The target is the ferric uptake regulation protein (the sequence may be one domain of it), a bacterial repressor that responds to iron: MSRQTTPIVQQLRDRGLRVTASRHAVLAWLVEHPHATVEQVHAGVSQQIGSISKQAVYDVLAACIDADLVQQIKPSGHPARFERRTGDNHHHLVCRSCGCIEDVDCVLGEKPCLTPGQDHGFEVDEAEVMFWGLCKSCRTHSPETPDEGV
The binder is a 93-residue miniprotein, and its starting sequence is: PPRMELLLGETRRLEDGSRVVEMDFELPNGAGVLYIIYNPASGELHAFIFADADEPYEIRSDEELERIMADVENVSQEAKDEALRFYAEARAQ

The predicted pose of the binder on its target:
């Protein structure tokens, strides 16, 4: 059964989190807007429920990450991004230039879809893979050939 | 069971001067939160119920808020009265 169909109120309660408008609104926003920065979450949620402090957004995201409802993606050299945990073991493509992120499905669809050759006694429960390159837009506008002959 | 802490008689104030009343509550088949925000500078007022439906339900009248508060369980009458008073005062602006 996919937990994606469970109401957000129930998702929060299942994790032992008190239901608040801020928590509900952030989680609902992220369903529609994966790979969001804190600034994007703050702007979007503020538009929906009125003014909310950026600190409140940070606090909600932290609580939801601790509760395994949200995943943080930290691409080197770019702002942290946030998305809803979906229970699948997907990975990410990151553009080195603009920082855009795309999801990459794992063939197995279960955690972990990839195991290390040696586990050193760990119980391995997930794999995160980050692929780096240039997105379609940045490939088209390569900075190495900026000439547009006037 | 313990209930919404904002009901200790205080309205939160945000950096832009907005005032917020928030109350979590129980329903026969779930839980929810009432969220009321009022900006005195702009006159903007919103009241939302977040419950089983992921889209929040917007309350648009004193009578509607009163009906909802009548059905809410595990919230003191003092807390209900405070929320109703806050909303009525903001709407009168």

The site on the target combines helical residues (I8, V9, R13, A21, H24, Q47, Q48 and I49) with loop residues (P7, R18, V19, T20, G50, S51, I52 and S53). It offers greasy patches, two positively charged arginines and stretches of exposed backbone. The starting binder meets it mostly with a β-sheet. Its V33, Y35 and I37 lie along strand 3 against V19, A21, I49 and G50 of the target, its F50 on strand 4 sits against A21, H24 and I49, and its D24 on strand 2 pairs with R18. Both the structures and the binding outcomes here are computed from models of the two proteins together; none is a measurement.

Each round tries one or two substitutions on the template, meaning the best design so far. Try to answer before reading on.

Predict the outcome of L14→E together with F50→R, on strands 1 and 4 of the binder, on complex formation with the target.
Result: Complex formation is predicted to be strongly disfavoured, so the template stays. In the template, L14 rests on the target's S51, and F50 covers A21, H24 and I49. With both replaced, the model no longer places either side chain reliably. Putting charge where two greasy side chains sat probably hurts, but the pair cannot say which change matters more.

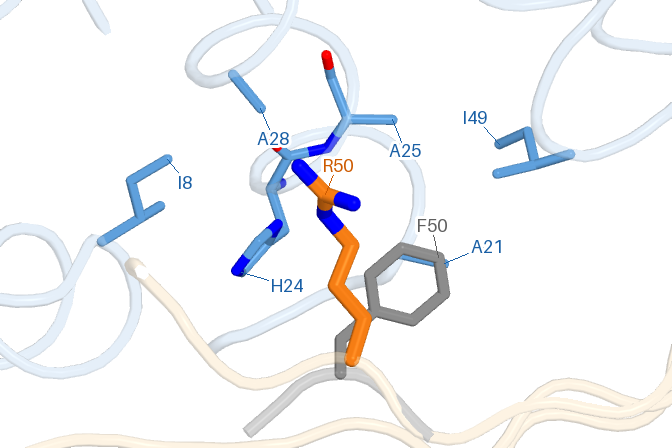
F50→R, laid onto the earlier design's pose, near target residues I8, A21, H24, A25, A28 and I49; old side chain gray, new one orange, target blue. Only one of the repeated predictions is pictured each time, with dashes for its possible hydrogen bonds; the text goes by what most predictions agree on, which may be fewer bonds.

Does E26→T, on strand 2, strengthen how the binder holds onto the target?
Result: No, binding is predicted to get weaker, and the template is kept. E26 only grazes the target's R13, and T26 has no dependable modelled position. A likely reason is charge: glutamate is negative and can attract the positive arginine, while threonine is neutral.

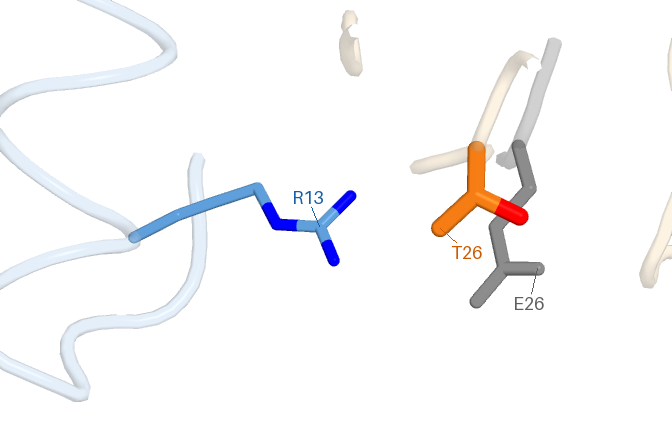
E26→T beside the target's R13.

How does L8→H, on strand 1, change affinity for the target?
Result: It probably lowers it, so L8 remains in the template. L8 makes no lasting contact with the target, and the model is unsure where H8 goes. The contacts therefore leave this result unexplained.

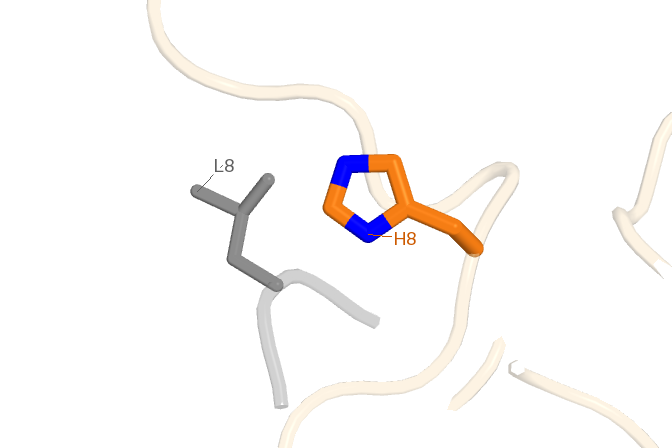
L8→H, laid onto the earlier design's pose, with no target residue close enough to be drawn.

Had the designers chosen D24→Q, on strand 2, would the binder have held onto the target more firmly?
Result: No, far less firmly, according to the prediction; the template does not change. D24 forms a salt bridge with the target's R18 and lies against it. Glutamine is polar but uncharged, so it cannot keep that salt bridge, which plausibly accounts for much of the loss. The model gives Q24 no trustworthy placement.

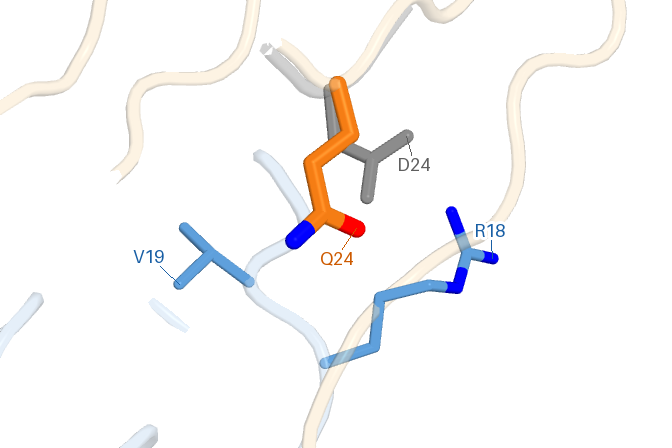
D24→Q, laid onto the earlier design's pose, near target residues R18 and V19.

How does L14→F, on strand 1, alter the way the binder recognises the target?
Result: Recognition is predicted to be essentially unchanged, and the template keeps L14. Leucine and phenylalanine both rest on the target's S51. Both are hydrophobic, and the extra bulk of the aromatic ring seems to bring neither gain nor harm.

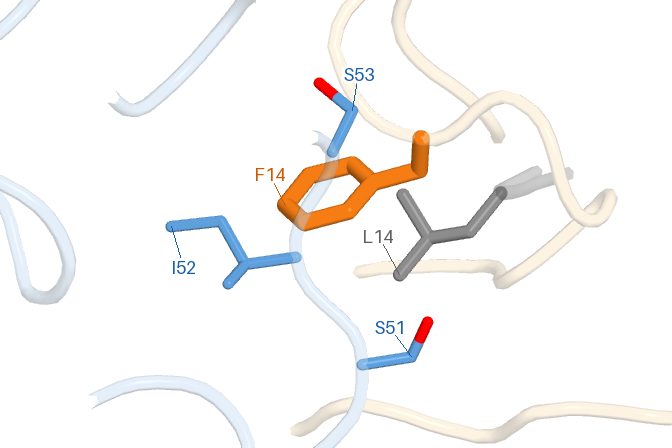
L14→F near target residues S51, I52 and S53.

Would L14→I, on strand 1, combined with A53→S, in a loop, make the binder better?
Result: Probably, yes; the prediction improves, and both substitutions enter the template. Yet the contacts hardly move. I14 still rests on the target's S51, and S53 grazes H24 just as A53 did. Nothing here explains the gain or divides it between the two.

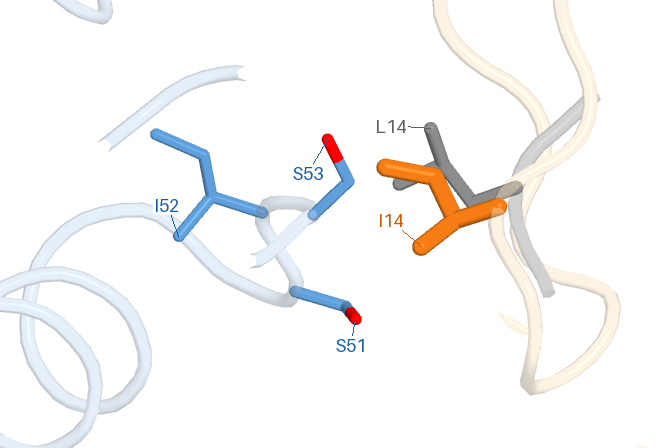
L14→I near target residues S51, I52 and S53.

Predict the outcome of V33→L, on strand 3, on complex formation with the target.
Result: Complex formation is predicted to be disfavoured, and V33 stays in the template. Locally, leucine touches more: V19, T20 and A21 of the target, where valine now meets only V19. The binder's F25 also gains a hydrogen bond to R13 through its backbone, and the Y35 side chain gains one to the backbone of I49. Against that, D24 loses its salt bridge with R18, I37 its contact with S51, and F48 its contact with I49. The larger side chain may disturb its surroundings more than its added contact repays.

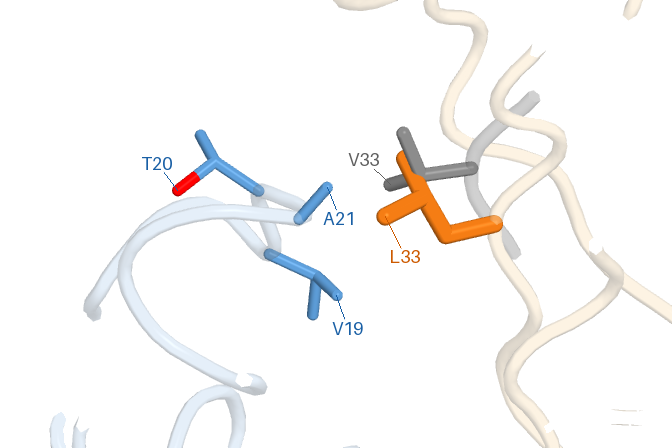
V33→L near target residues V19, T20 and A21.

Does H46→K, on strand 4, strengthen how the binder holds onto the target?
Result: Yes, it is predicted to strengthen binding, and K46 joins the template. H46 has no stable contact with the target. The K46 side chain hydrogen-bonds to the backbone of Q47 and Q48 and lies against I49. Lysine's longer, flexible side chain probably helps it reach these partners.

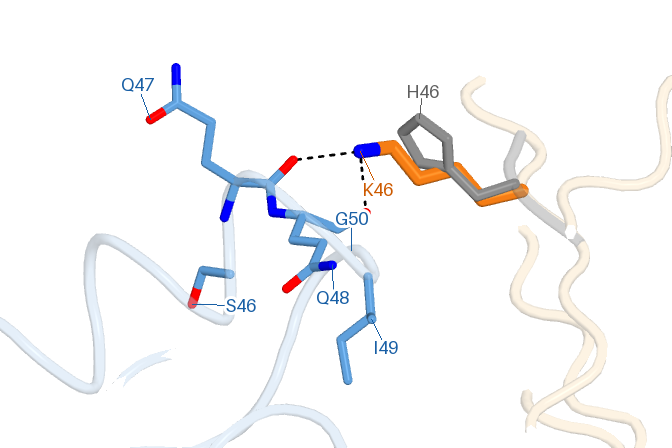
H46→K near target residues S46, Q47, Q48, I49 and G50.

How does E5→R, on strand 1, paired with F50→E, on strand 4, change affinity for the target?
Result: It probably lowers it greatly, so neither is carried forward. E5 has no steady contact to lose, whereas F50 covers A21 and H24 of the target. Neither new side chain is placed with confidence. Losing the aromatic ring for a negative charge is a plausible cause, though the reversal of charge at position 5 is not ruled out.

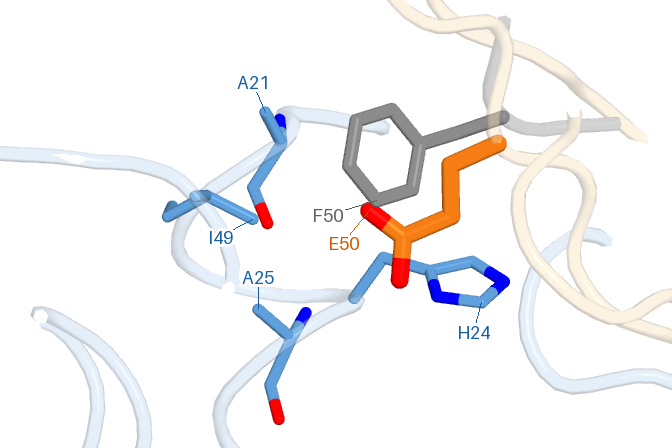
F50→E, laid onto the earlier design's pose, near target residues A21, H24, A25 and I49.

Had the designers chosen P2→I, in a loop, with E10→Q, on strand 1, would the binder have held onto the target more firmly?
Result: No, about as firmly as before, by prediction; the template is left alone. Position 2 is free of the target before and after. E10 only brushes R18, and Q10 loses even that. With so little contact at stake, a neutral result is unsurprising.

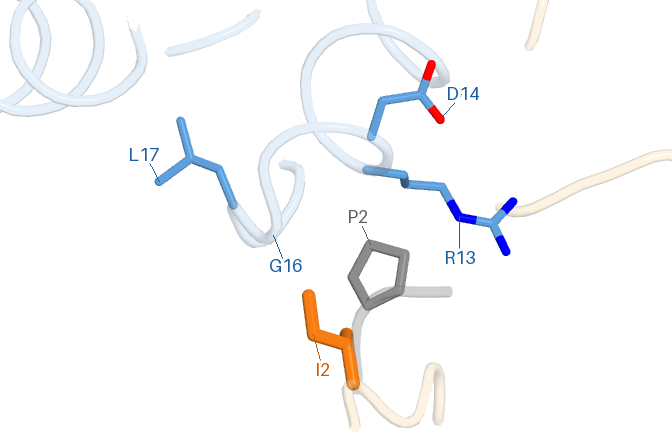
P2→I, with target residues R13, D14, G16 and L17 drawn.

How does E5→Y, on strand 1, along with K46→Q, on strand 4, alter the way the binder recognises the target?
Result: Recognition is predicted to worsen sharply, and the template holds. K46 has its hydrogen bonds to the backbone of Q47 and Q48 and its contact with I49 at risk; E5 touches nothing steadily. The modelled positions of Y5 and Q46 are both unreliable. Glutamine is shorter than lysine and uncharged, which may cost those contacts, but the tyrosine could share the blame.

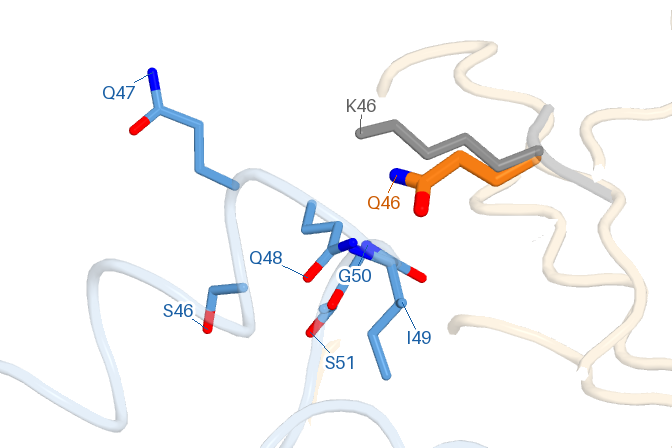
K46→Q, laid onto the earlier design's pose, near target residues S46, Q47, Q48, I49, G50 and S51.

Would L8→H, on strand 1, joined by I37→N, on strand 3, make the binder better?
Result: Probably, yes; the pair is predicted to improve binding and becomes part of the template. I37 rests on G50 and S51 of the target. The N37 side chain keeps the contact with G50 and hydrogen-bonds to the backbone of I49 and S51. H8 now lies against R18, while K46 loses its hydrogen bond to the backbone of Q48. Asparagine's polar side chain probably suits this exposed backbone. L8→H alone looked worse on an earlier template, which hints that I37→N matters, but I37→N is not tested by itself.

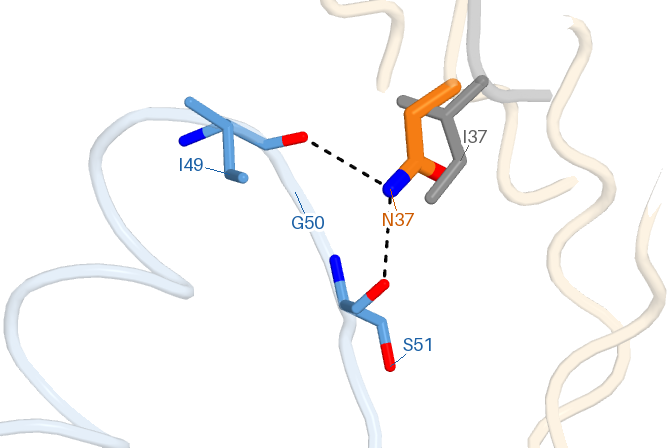
I37→N near target residues I49, G50 and S51.

Predict the outcome of I14→L, on strand 1, with D52→M, in a loop, on complex formation with the target.
Result: Complex formation is predicted to be strongly disfavoured, and the template stands. I14 now rests on the target's I52, and D52 just grazes P7. Neither replacement settles into a convincing position. Such slight contact at D52 does not explain so large a drop, and the pair leaves the cause open.

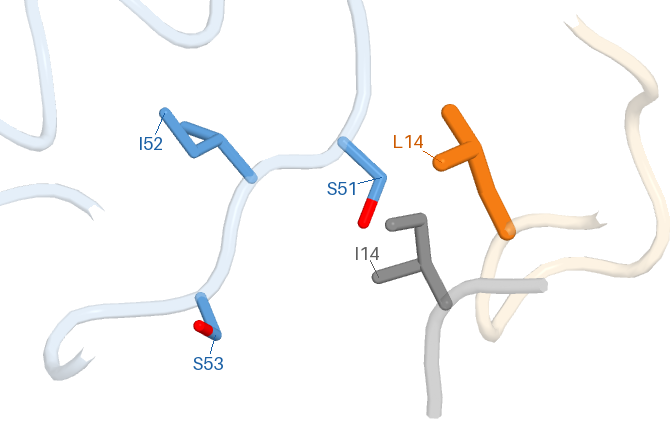
I14→L near target residues S51, I52 and S53.

Does I14→L, on its own, strengthen how the binder holds onto the target?
Result: No, binding is predicted to stay roughly where it was, and I14 is retained. Leucine rests on S51 instead of I52, and the binder's A31 loses its contact with R13. The two side chains are equally greasy and similar in size, which fits a neutral result. It also suggests that the previous drop needed D52→M.

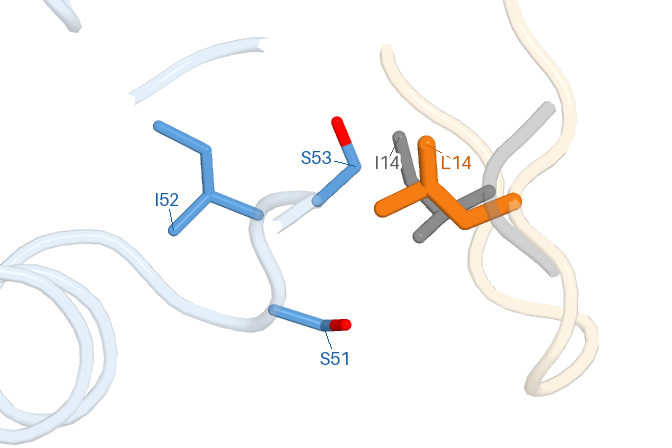
I14→L, as a single substitution, near target residues S51, I52 and S53.

How does P2→L combined with D52→M, both in loops, change affinity for the target?
Result: It probably lowers it greatly, so the template is unchanged. P2 has no steady contact, D52 only grazes P7, and the model cannot place either new residue securely. D52→M again accompanies a large drop. Losing a negative charge for a greasy side chain may be unfavourable here, though the contacts do not show why.

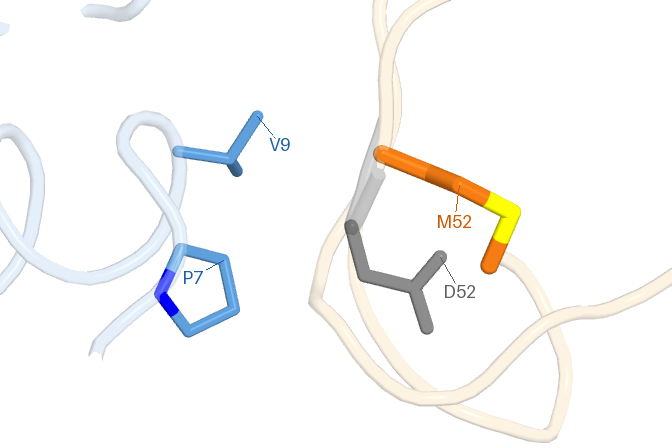
D52→M near target residues P7 and V9.

The best design is therefore the template that gained L8→H and I37→N, on top of L14→I, A53→S and H46→K. It is predicted to bind far better than the start: PPRMELLHGETRRIEDGSRVVEMDFELPNGAGVLYINYNPASGELKAFIFADSDEPYEIRSDEELERIMADVENVSQEAKDEALRFYAEARAQ

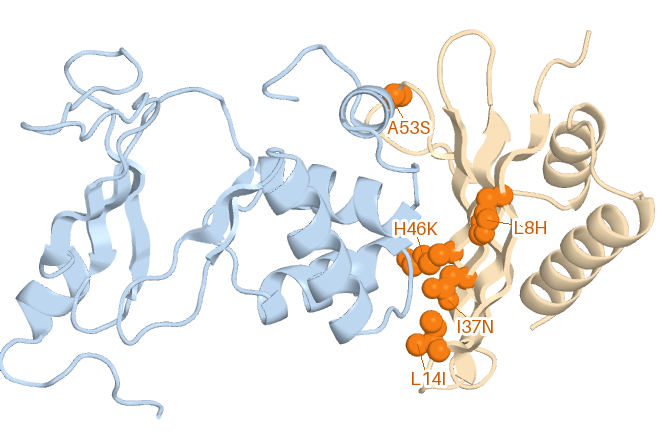
The whole final complex, target pale blue and binder pale orange, with the side chains that differ from the start as orange spheres.

What does this target want from a binder? The predictions favor acidic side chains on strand 2, facing the arginines. D24→Q and E26→T both look worse, and in the final model E26 forms a salt bridge with R13. D24's salt bridge with R18 is absent from that model, so its role there is less certain.

On strand 3, valine at position 33 looks better than leucine. Position 37 appears to suit a polar side chain that can hydrogen-bond to the backbone of I49 and S51, although that evidence comes from a pair. Y35, never varied, rests on A21 and I49 and hydrogen-bonds to the backbone of I49.

On strand 4, a long, positively charged lysine suits position 46, near Q47 and I49. An aromatic ring at position 50 covers A21 and H24; charged replacements there are best avoided, though both were tested only in pairs. Position 14 accepts leucine, isoleucine or phenylalanine, so a hydrophobic side chain is enough; glutamate is suspect but was not tested alone.

Finally, keep D52. Methionine there accompanies two large predicted losses, even though D52 itself hardly meets the target. A residue with little visible contact can still matter to the prediction.